Biochemist: A phenylalanine sits on a helix of this target, a RelE family toxin from Bacteroidota, with an arginine and glutamates nearby. The binder is a nanobody, numbered sequentially rather than by an antibody scheme.

The target sequence: MAYSISIAEVAENDIREAFLWYEEQKTNLGSLFGQHVSKAVESIQGNPLKTQIRYGNTRIFLLEKFPYGIHFRVNETKKHVLIVAVFHTSKDAESWTLRG

The starting nanobody: QVQLQESGGGLVQPGGSLRLSCAASGSGSRILRYGWYRQAPGKQREQVATILENGSTNYADSVKGRFTISRDNAKNTVYLQMNSLKPEDTAVYYCNAYGLSRTLRLRESWGQGTQVTVSS

This is the structural model for those sequences.
Amino acid sequence: MAYSISIAEVAENDIREAFLWYEEQKTNLGSLFGQHVSKAVESIQGNPLKTQIRYGNTRIFLLEKFPYGIHFRVNETKKHVLIVAVFHTSKDAESWTLRG
Amino acid sequence: QVQLQESGGGLVQPGGSLRLSCAASGSGSRILRYGWYRQAPGKQREQVATILENGSTNYADSVKGRFTISRDNAKNTVYLQMNSLKPEDTAVYYCNAYGLSRTLRLRESWGQGTQVTVSS
Repeated sequence: MAYSISIAEVAENDIREAFLWYEEQKTNLGSLFGQHVSKAVESIQGNPLKTQIRYGNTRIFLLEKFPYGIHFRVNETKKHVLIVAVFHTSKDAESWTLRG
Repeated sequence: QVQLQESGGGLVQPGGSLRLSCAASGSGSRILRYGWYRQAPGKQREQVATILENGSTNYADSVKGRFTISRDNAKNTVYLQMNSLKPEDTAVYYCNAYGLSRTLRLRESWGQGTQVTVSS
């Protein structure tokens, strides 16, 4: 059974803010960012345990063409992935833990 | 899935005006960007105008000052007011939306298109 996946509201807002910022720089750059996010989510959902834990119970999947990481947690018993943040890679590690 | 339906196309004389509408329906998506695109016979589809969730707009140089994109969030509808139409504006006009689905994926949707013909 494949893993189910959901996104925390704050992580959904991370995606929205990045999309809007990229679109303001150049039309279609935000849509390209969105395509890469969607591919990353599919990759995470397909094999979430391949990505190692980086802090607490949280794993980081780095986007290929954008300087962003998808922060997620895996409940192995329920076979569920929760996306908790989508941060620019320059964001320091101290601020990551403010997301609960 | 978001479904888009254009309306308001037709035949108009040079210098005339048309207002295109695009009604969005369906559940589960937060639309981050609407756009109008056009494709003339034998040409690639090109962007005409976009409007973001935060209200920011962008226009192709060829239509700037003549066309205005707007949205009505209560009606889930986006509009393109086209003034001072030229024969070069003849094309099929497509509505486009880019949204975040309830399955947490970013999705692009297209309408079926509406014909605009500018000729004397």

What kind of evidence do we have?

Structural biologist: Structures and outcomes alike are computed rather than measured, with each effect on binding judged from a predicted interface. Every variant is built on the running best and compared with it.

Biochemist: What does L106F do in the nanobody's CDR3?

Structural biologist: Leu106 rests against the target's Ile15 and Gly34, and its backbone hydrogen-bonds to Ser38. The mutation is predicted to strengthen binding and enters the running best. Phe106 loses that hydrogen bond here but also reaches Phe19 and Val37, so the ring probably fills a nonpolar patch more completely.

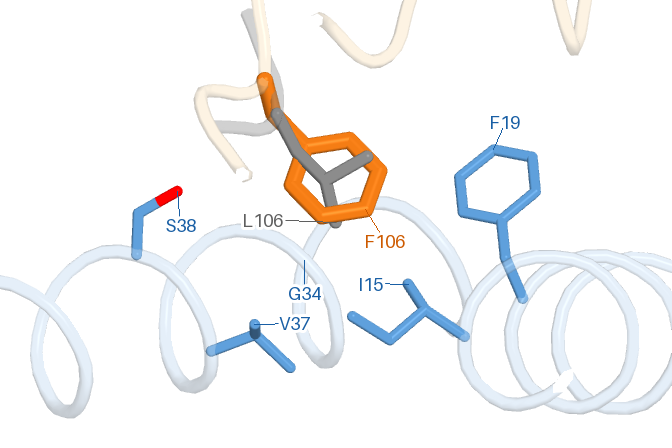
L106F beside Ile15, Phe19, Gly34, Val37 and Ser38, with the old side chain gray, the new one orange and target residues blue. Throughout, dashed lines are the polar contacts of just the one model drawn; the description keeps to bonds found in a majority of the models.

Biochemist: And Y98D, also in CDR3?

Structural biologist: Tyr98 lies against the target's Phe19 and Ser31, hydrogen-bonding to the serine's backbone. This variant underperforms in silico. Asp98 still touches Phe19 and bonds to Ser31, but a charge beside an aromatic ring may be costly to shield from water.

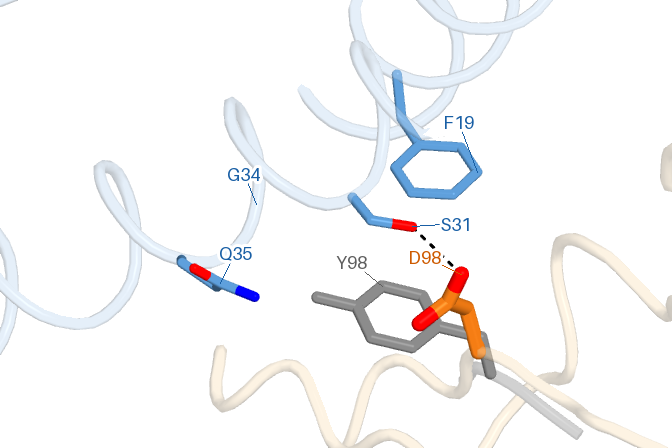
Y98D with the target's Phe19, Ser31, Gly34 and Gln35.

Biochemist: What about S29F/Y34M in CDR1?

Structural biologist: Neither Ser29 nor Tyr34 keeps steady contact with the target. The pair is predicted to be neutral and is left behind. The replacements make no lasting contact either, which likely explains it.

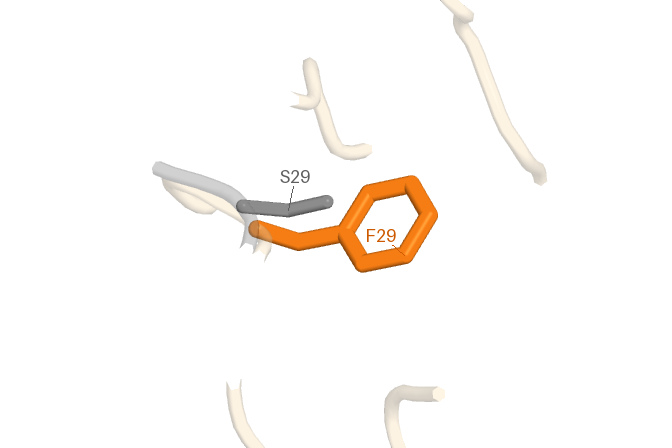
S29F, with no target residue near enough to draw.

Biochemist: How does L32I/F106L fare?

Structural biologist: Leu32, in CDR1, leans on the target's Arg16 and Phe19, while Phe106 covers the patch around Ile15. The variant is expected to be a weaker binder. Ile32 adds contact with Leu20, but Leu106 lets go of Ile15, Phe19 and Val37. Since position 106 has already favored phenylalanine on its own, I suspect that reversal.

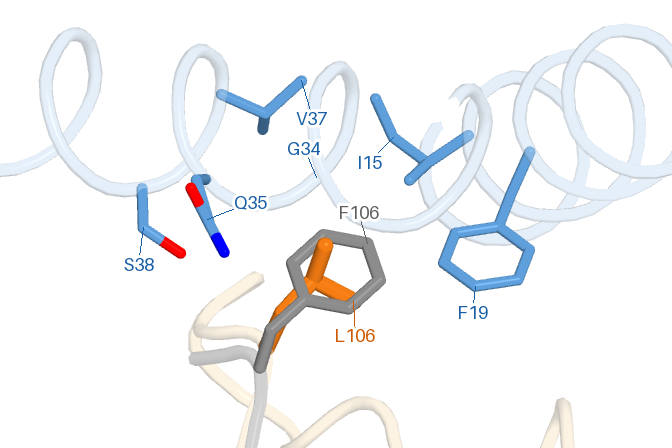
F106L with the target's Ile15, Phe19, Gly34, Val37 and Ser38.

Biochemist: What happens with N58R in CDR2?

Structural biologist: Asn58 hydrogen-bonds to Thr27 in a target loop. Predicted binding is essentially unchanged, so the running best stands. Arg58 keeps that bond and reaches the backbone of Glu24, perhaps gaining only enough to pay for restraining a flexible side chain.

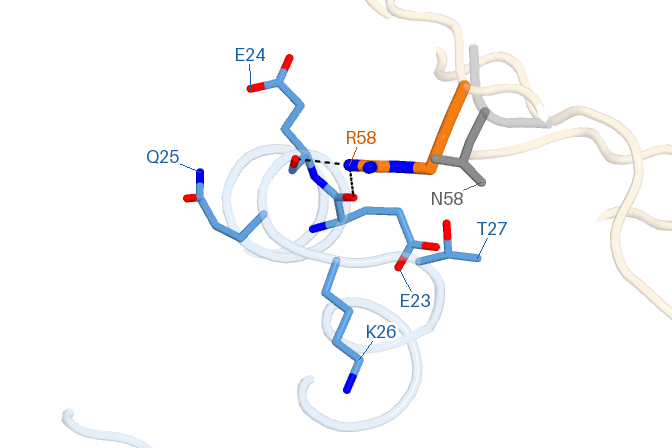
N58R along the target's Glu23 to Thr27.

Biochemist: And R30Q/L104I?

Structural biologist: Arg30, in CDR1, touches the target's Arg16 despite their like charges. Leu104, in CDR3, nestles among Ile7, Ile15, Val41 and Ile83. The combination is predicted to be neutral and isn't kept. Gln30 hydrogen-bonds to Arg16, while Ile104 loses Ile15. A gain may offset a loss, or both may matter little.

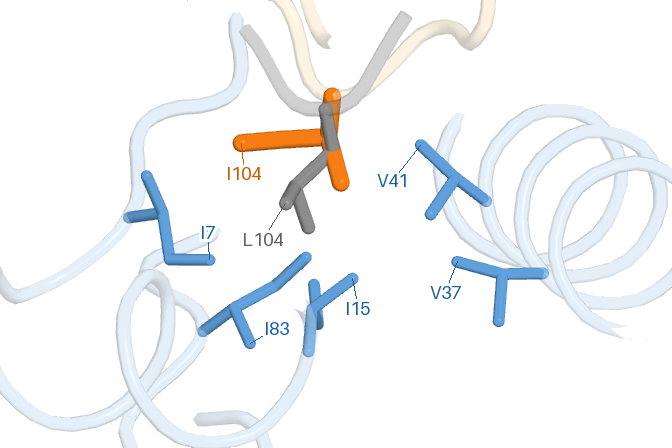
L104I among the target's Ile7, Ile15, Val37, Val41 and Ile83.

Biochemist: What does L52K do in CDR2?

Structural biologist: Leu52 sits against the target's Leu20 and Glu23. Lysine there is predicted to weaken binding sharply. It touches the same residues but forms no salt bridge with Glu23, so it may be burying an unpaired charge where a nonpolar side chain fits.

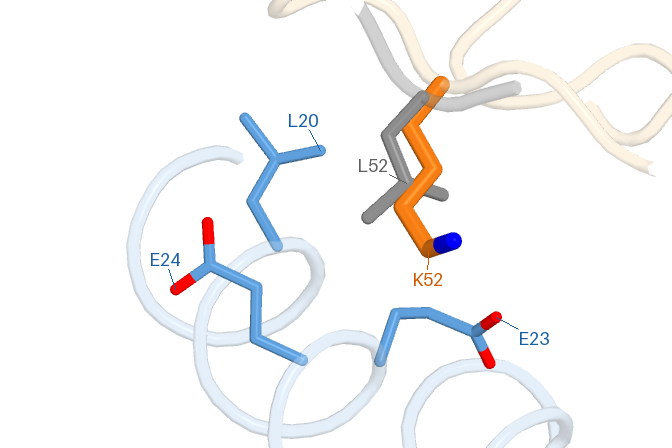
L52K with the target's Leu20, Glu23 and Glu24.

Biochemist: How about L32R/S56Y?

Structural biologist: Leu32 contacts the target's Arg16 and Phe19, and Ser56, in CDR2, touches and hydrogen-bonds to Glu24. This variant outperforms in silico by a wide margin and becomes the running best. Arg32 retains the leucine's contacts and adds a salt bridge to Glu12, despite lying near Arg16. Tyr56 rests on Glu24 without the hydrogen bond. Arginine plausibly suits this spot because its stem can pack while its tip pairs with an acid, but neither mutation is isolated.

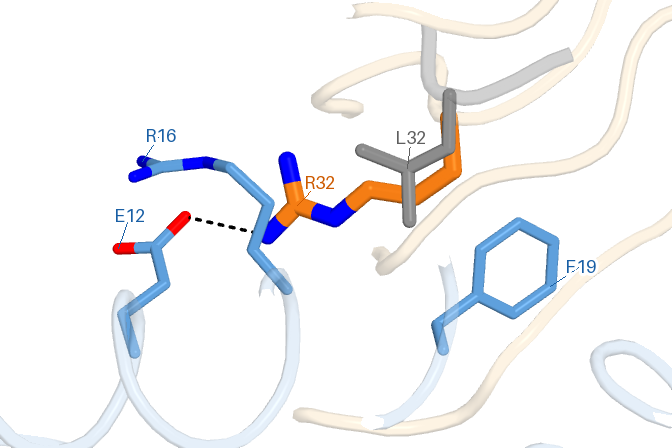
L32R with the target's Glu12, Arg16 and Phe19.

Biochemist: What follows from R32D/N54Q?

Structural biologist: Arg32 has that bridge to the target's Glu12, and Asn54, in CDR2, touches Leu20 and hydrogen-bonds to Glu24. The pair is predicted to be strongly deleterious. Gln54 keeps the same partners. Asp32 bridges to Arg16 instead of Glu12, and the nanobody's Glu53 loses its own hold on Arg16. The acids may compete for one partner, though the longer Gln54 could contribute.

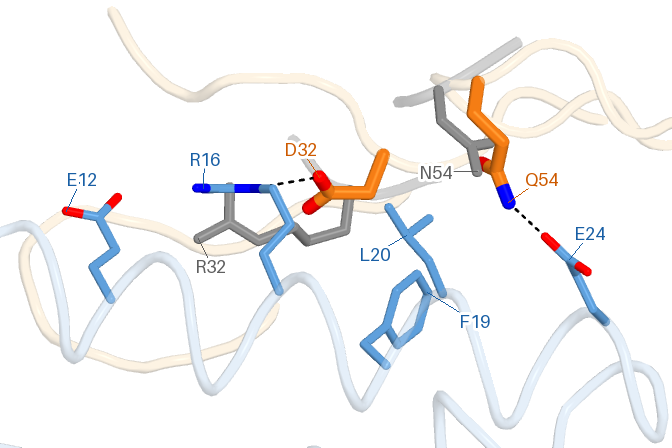
R32D/N54Q with the target's Glu12, Arg16, Phe19, Leu20 and Glu24.

Biochemist: And L100K in CDR3?

Structural biologist: Leu100 only grazes the target's Glu12. The variant is expected to be a much weaker binder. Lys100 does form a salt bridge with Glu12, but the nanobody's Arg33 loses contact with Phe19, and Leu104 with Ile5 and Ser6. Perhaps the new pairing pulls the loops out of place; the local contacts alone don't explain the drop.

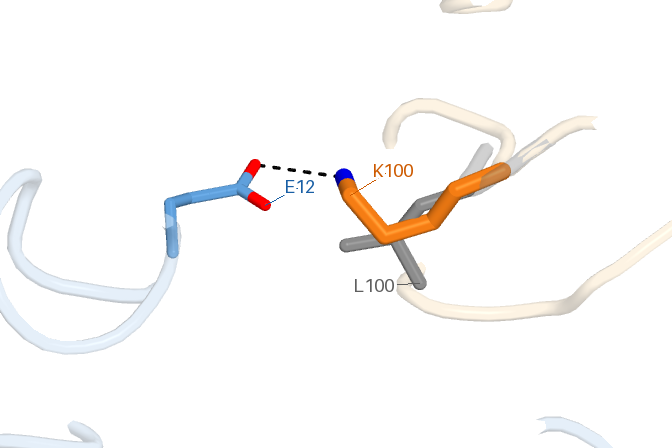
L100K beside the target's Glu12.

Biochemist: What about L52D/N58V?

Structural biologist: Leu52 lies on the target's Leu20 and Glu23, and Asn58 bonds to Thr27. Together the mutations are predicted to weaken binding severely. No reliable binding arrangement emerges, so I can't describe new contacts. Aspartate might repel Glu23, and valine's side chain cannot hydrogen-bond, but their effects can't be separated.

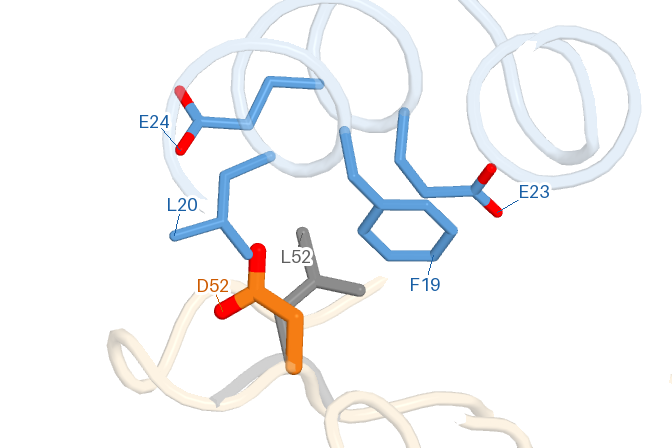
L52D laid onto the earlier design's pose, near the target's Phe19, Leu20, Glu23 and Glu24.

Biochemist: How does L100Y/L104G turn out?

Structural biologist: Leu100 skims the target's Glu12, while Leu104 now contacts Ile5, Ser6 and Ile7 on a strand, plus Val41 on a helix. The variant underperforms badly in silico. Tyr100 settles against Glu12, but Gly104 merely brushes the surface, and Phe106 loses Val37. Glycine probably leaves a hydrophobic gap and loosens the loop, although the tyrosine may share responsibility.

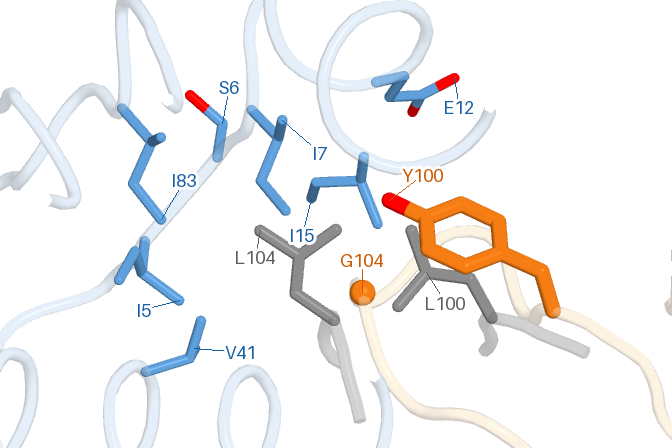
L100Y/L104G with the target's Ile5, Ser6, Ile7, Glu12 and Val41.

Biochemist: And Y56H/Y98Q?

Structural biologist: Tyr56 rests on the target's Glu24, and Tyr98 on Phe19 and Ser31. The predicted effect is about neutral, so both tyrosines stay. His56 still meets Glu24, and Gln98 hydrogen-bonds to Ser31 while leaving Phe19. That suggests aspartate's earlier trouble at 98 comes more from its charge or shortness than from losing the ring.

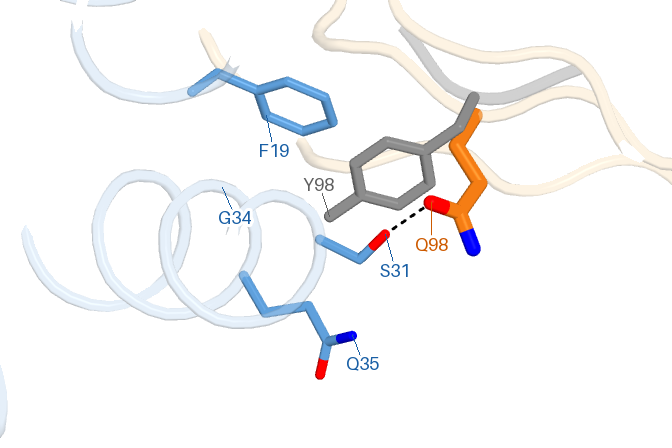
Y98Q with the target's Phe19, Ser31, Gly34 and Gln35.

Biochemist: What does L52F/Y98F give?

Structural biologist: Leu52 contacts the target's Leu20 and Glu23, and Tyr98 touches Phe19 and bonds to the Ser31 backbone. This is expected to be a far weaker binder, with no dependable placement on the target. Phe52 may crowd its site, and Phe98 has no hydroxyl to offer Ser31, but both explanations are conjecture.

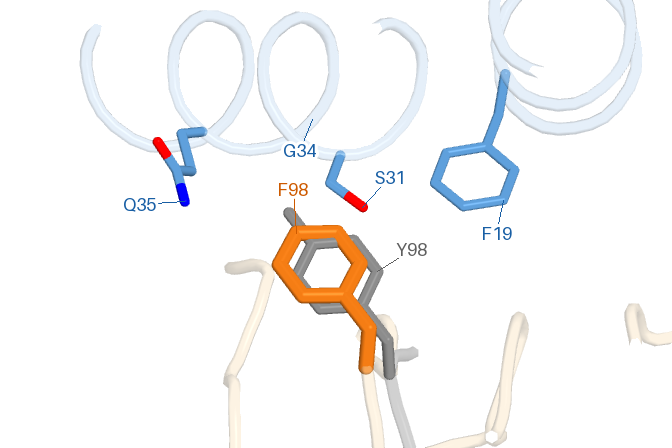
Y98F with the target's Phe19, Ser31, Gly34 and Gln35.

Biochemist: What about E53D/Y56R in CDR2?

Structural biologist: Glu53 lies against the target's Arg16 and forms a salt bridge with it, while Tyr56 covers Glu24. Predicted binding hardly moves, and the variant is set aside. Asp53 preserves the bridge, and the nanobody's Arg30 gains one with Glu12, but Arg56 scarcely reaches Glu24. These changes may cancel out.

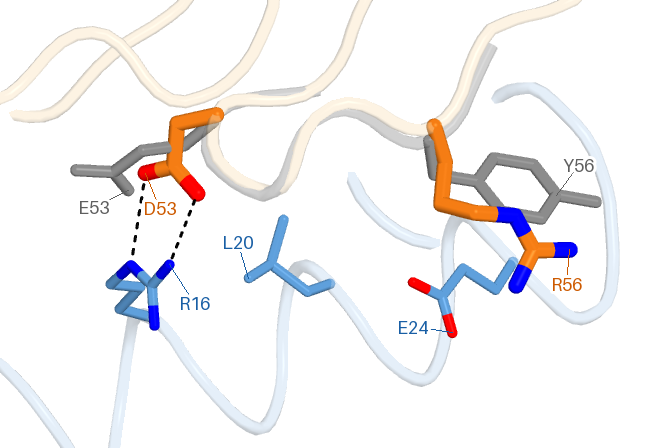
E53D/Y56R with the target's Arg16, Leu20 and Glu24.

Biochemist: And R105T/F106L in CDR3?

Structural biologist: Arg105 stretches along the target's Ser38, Val41 and Glu42 and hydrogen-bonds to Gln45. Phe106 spans Ile15, Phe19, Gly34 and Val37. The pair is predicted to be highly deleterious. Thr105 makes only glancing contact with Ser38, Leu106 keeps just Gly34, and Leu104 slips off Ile5 and Ser6. Shortening both side chains likely undermines the loop's grip.

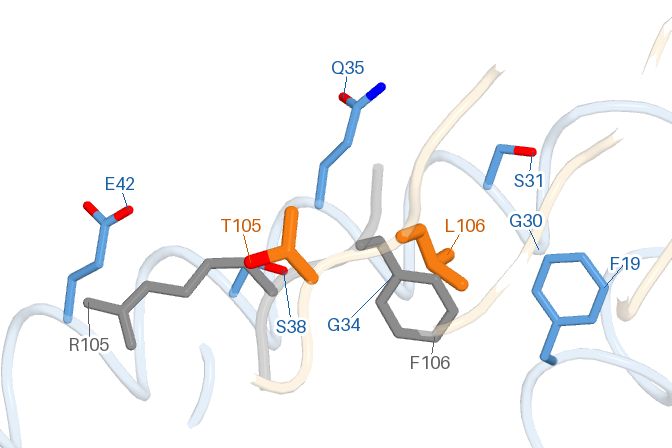
R105T/F106L with the target's Phe19, Gly34, Ser38 and Glu42.

Biochemist: What happens with E53D/N58R?

Structural biologist: Glu53 pairs with the target's Arg16, and Asn58 with Thr27. The combination is predicted to strengthen binding and is carried forward as the running best. Asp53 keeps its bridge, Arg58 bonds to Thr27 and the backbones of Glu23 and Glu24, and the nanobody's Arg30 again pairs with Glu12. Arginine suits the exposed carbonyls at a helix end. Still, each mutation has appeared in a neutral variant, so the benefit may depend on their pairing or on the surrounding sequence.

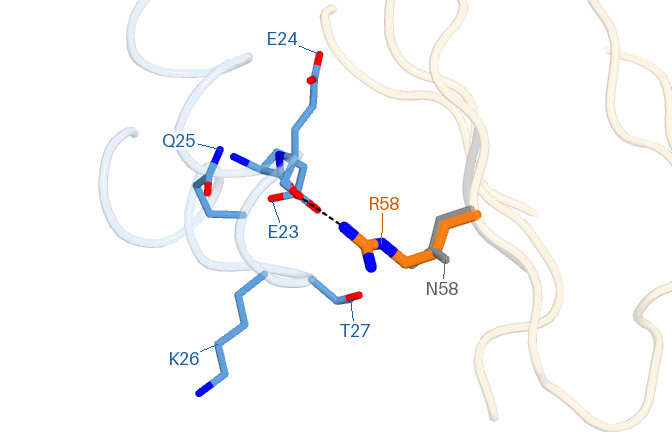
N58R beside the target's Glu23, Glu24 and Thr27.

Biochemist: How does F106W fare?

Structural biologist: Phe106 occupies the patch formed by the target's Ile15, Phe19, Gly34 and Val37. The tryptophan variant underperforms in silico. It keeps Phe19 and Gly34 but trades Ile15 and Val37 for the polar Ser31 and Gln35, as though the larger ring cannot settle in as deeply.

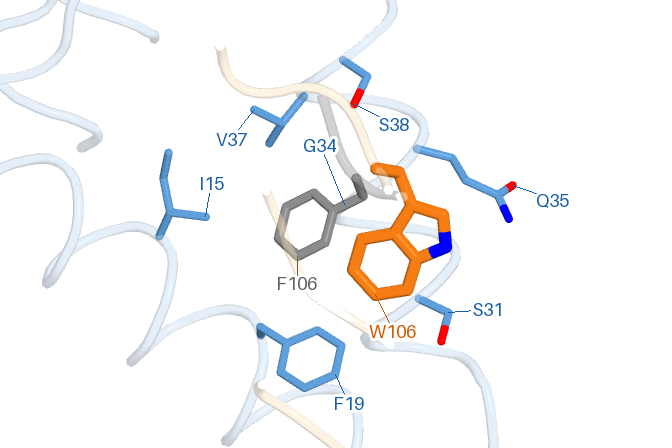
F106W with the target's Ile15, Phe19, Ser31, Gly34, Gln35 and Val37.

Biochemist: And L52F by itself?

Structural biologist: Leu52 still sits on the target's Leu20 and Glu23. The mutation is predicted to weaken binding. Phe52 adds contact with Phe19, but the nanobody's Arg33 loses its contact with Phe19 and its salt bridge to Glu23, which now pairs with Arg58. The ring seems to displace a useful neighbor.

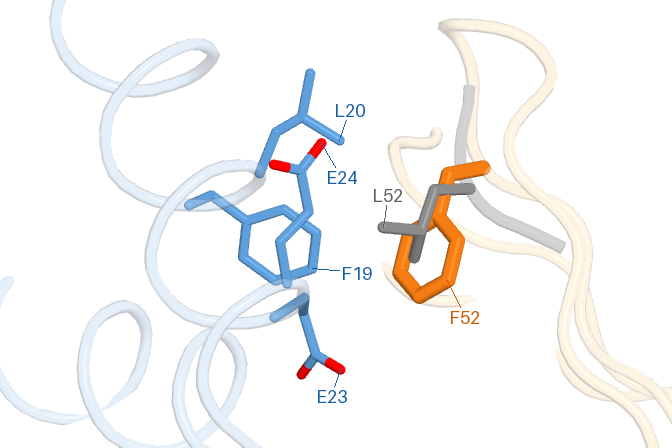
L52F with the target's Phe19, Leu20, Glu23 and Glu24.

Biochemist: Which design comes out best overall?

Structural biologist: The one carrying L32R/E53D/S56Y/N58R/L106F. It is expected to be a much stronger binder than the starting nanobody, and its interface is predicted with confidence.

Its sequence: QVQLQESGGGLVQPGGSLRLSCAASGSGSRIRRYGWYRQAPGKQREQVATILDNGYTRYADSVKGRFTISRDNAKNTVYLQMNSLKPEDTAVYYCNAYGLSRTLRFRESWGQGTQVTVSS

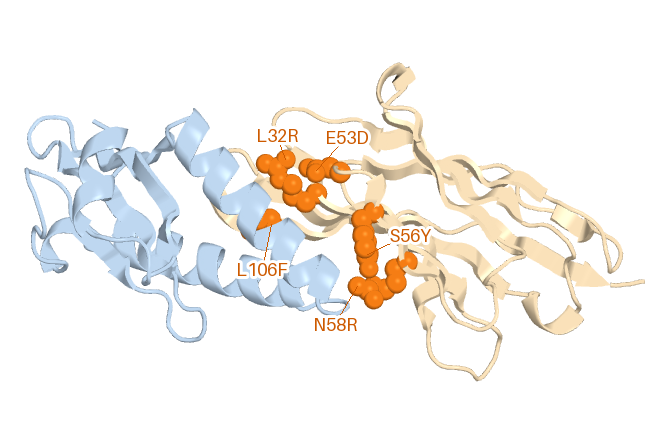
The whole final complex, with the target pale blue, the nanobody pale orange and side chains that differ from the start as orange spheres.

Biochemist: So what does this target want from a binder?

Structural biologist: The predictions favor well-fitted nonpolar side chains bordered by matched charges. On the nanobody, phenylalanine at 106 covers the target's Ile15, Phe19 and Val37 better than leucine or tryptophan. Leucine at 52 suits Leu20, and leucine, or apparently isoleucine, at 104 fits between Ile7 and Val41.

Around those, the favored design sets Arg30 and Arg32 against the target's Glu12, Arg33 against Glu23 and an acid at 53 against Arg16. Arg58 meets the helix end by Thr27, and Arg105 reaches toward Gln45. Position 98 seems to accept an uncharged hydrogen-bonding partner for Ser31, and 56 looks tolerant. Several of these preferences rest on paired mutations or modelled contacts alone.

The predictions argue against charge or extra bulk at 52, aspartate at 98 and lysine at 100, and, less directly, against an acid at 32 or cutting back 104 and 105. A new salt bridge or a bigger ring appears worthwhile only if the neighboring side chains can keep their hold.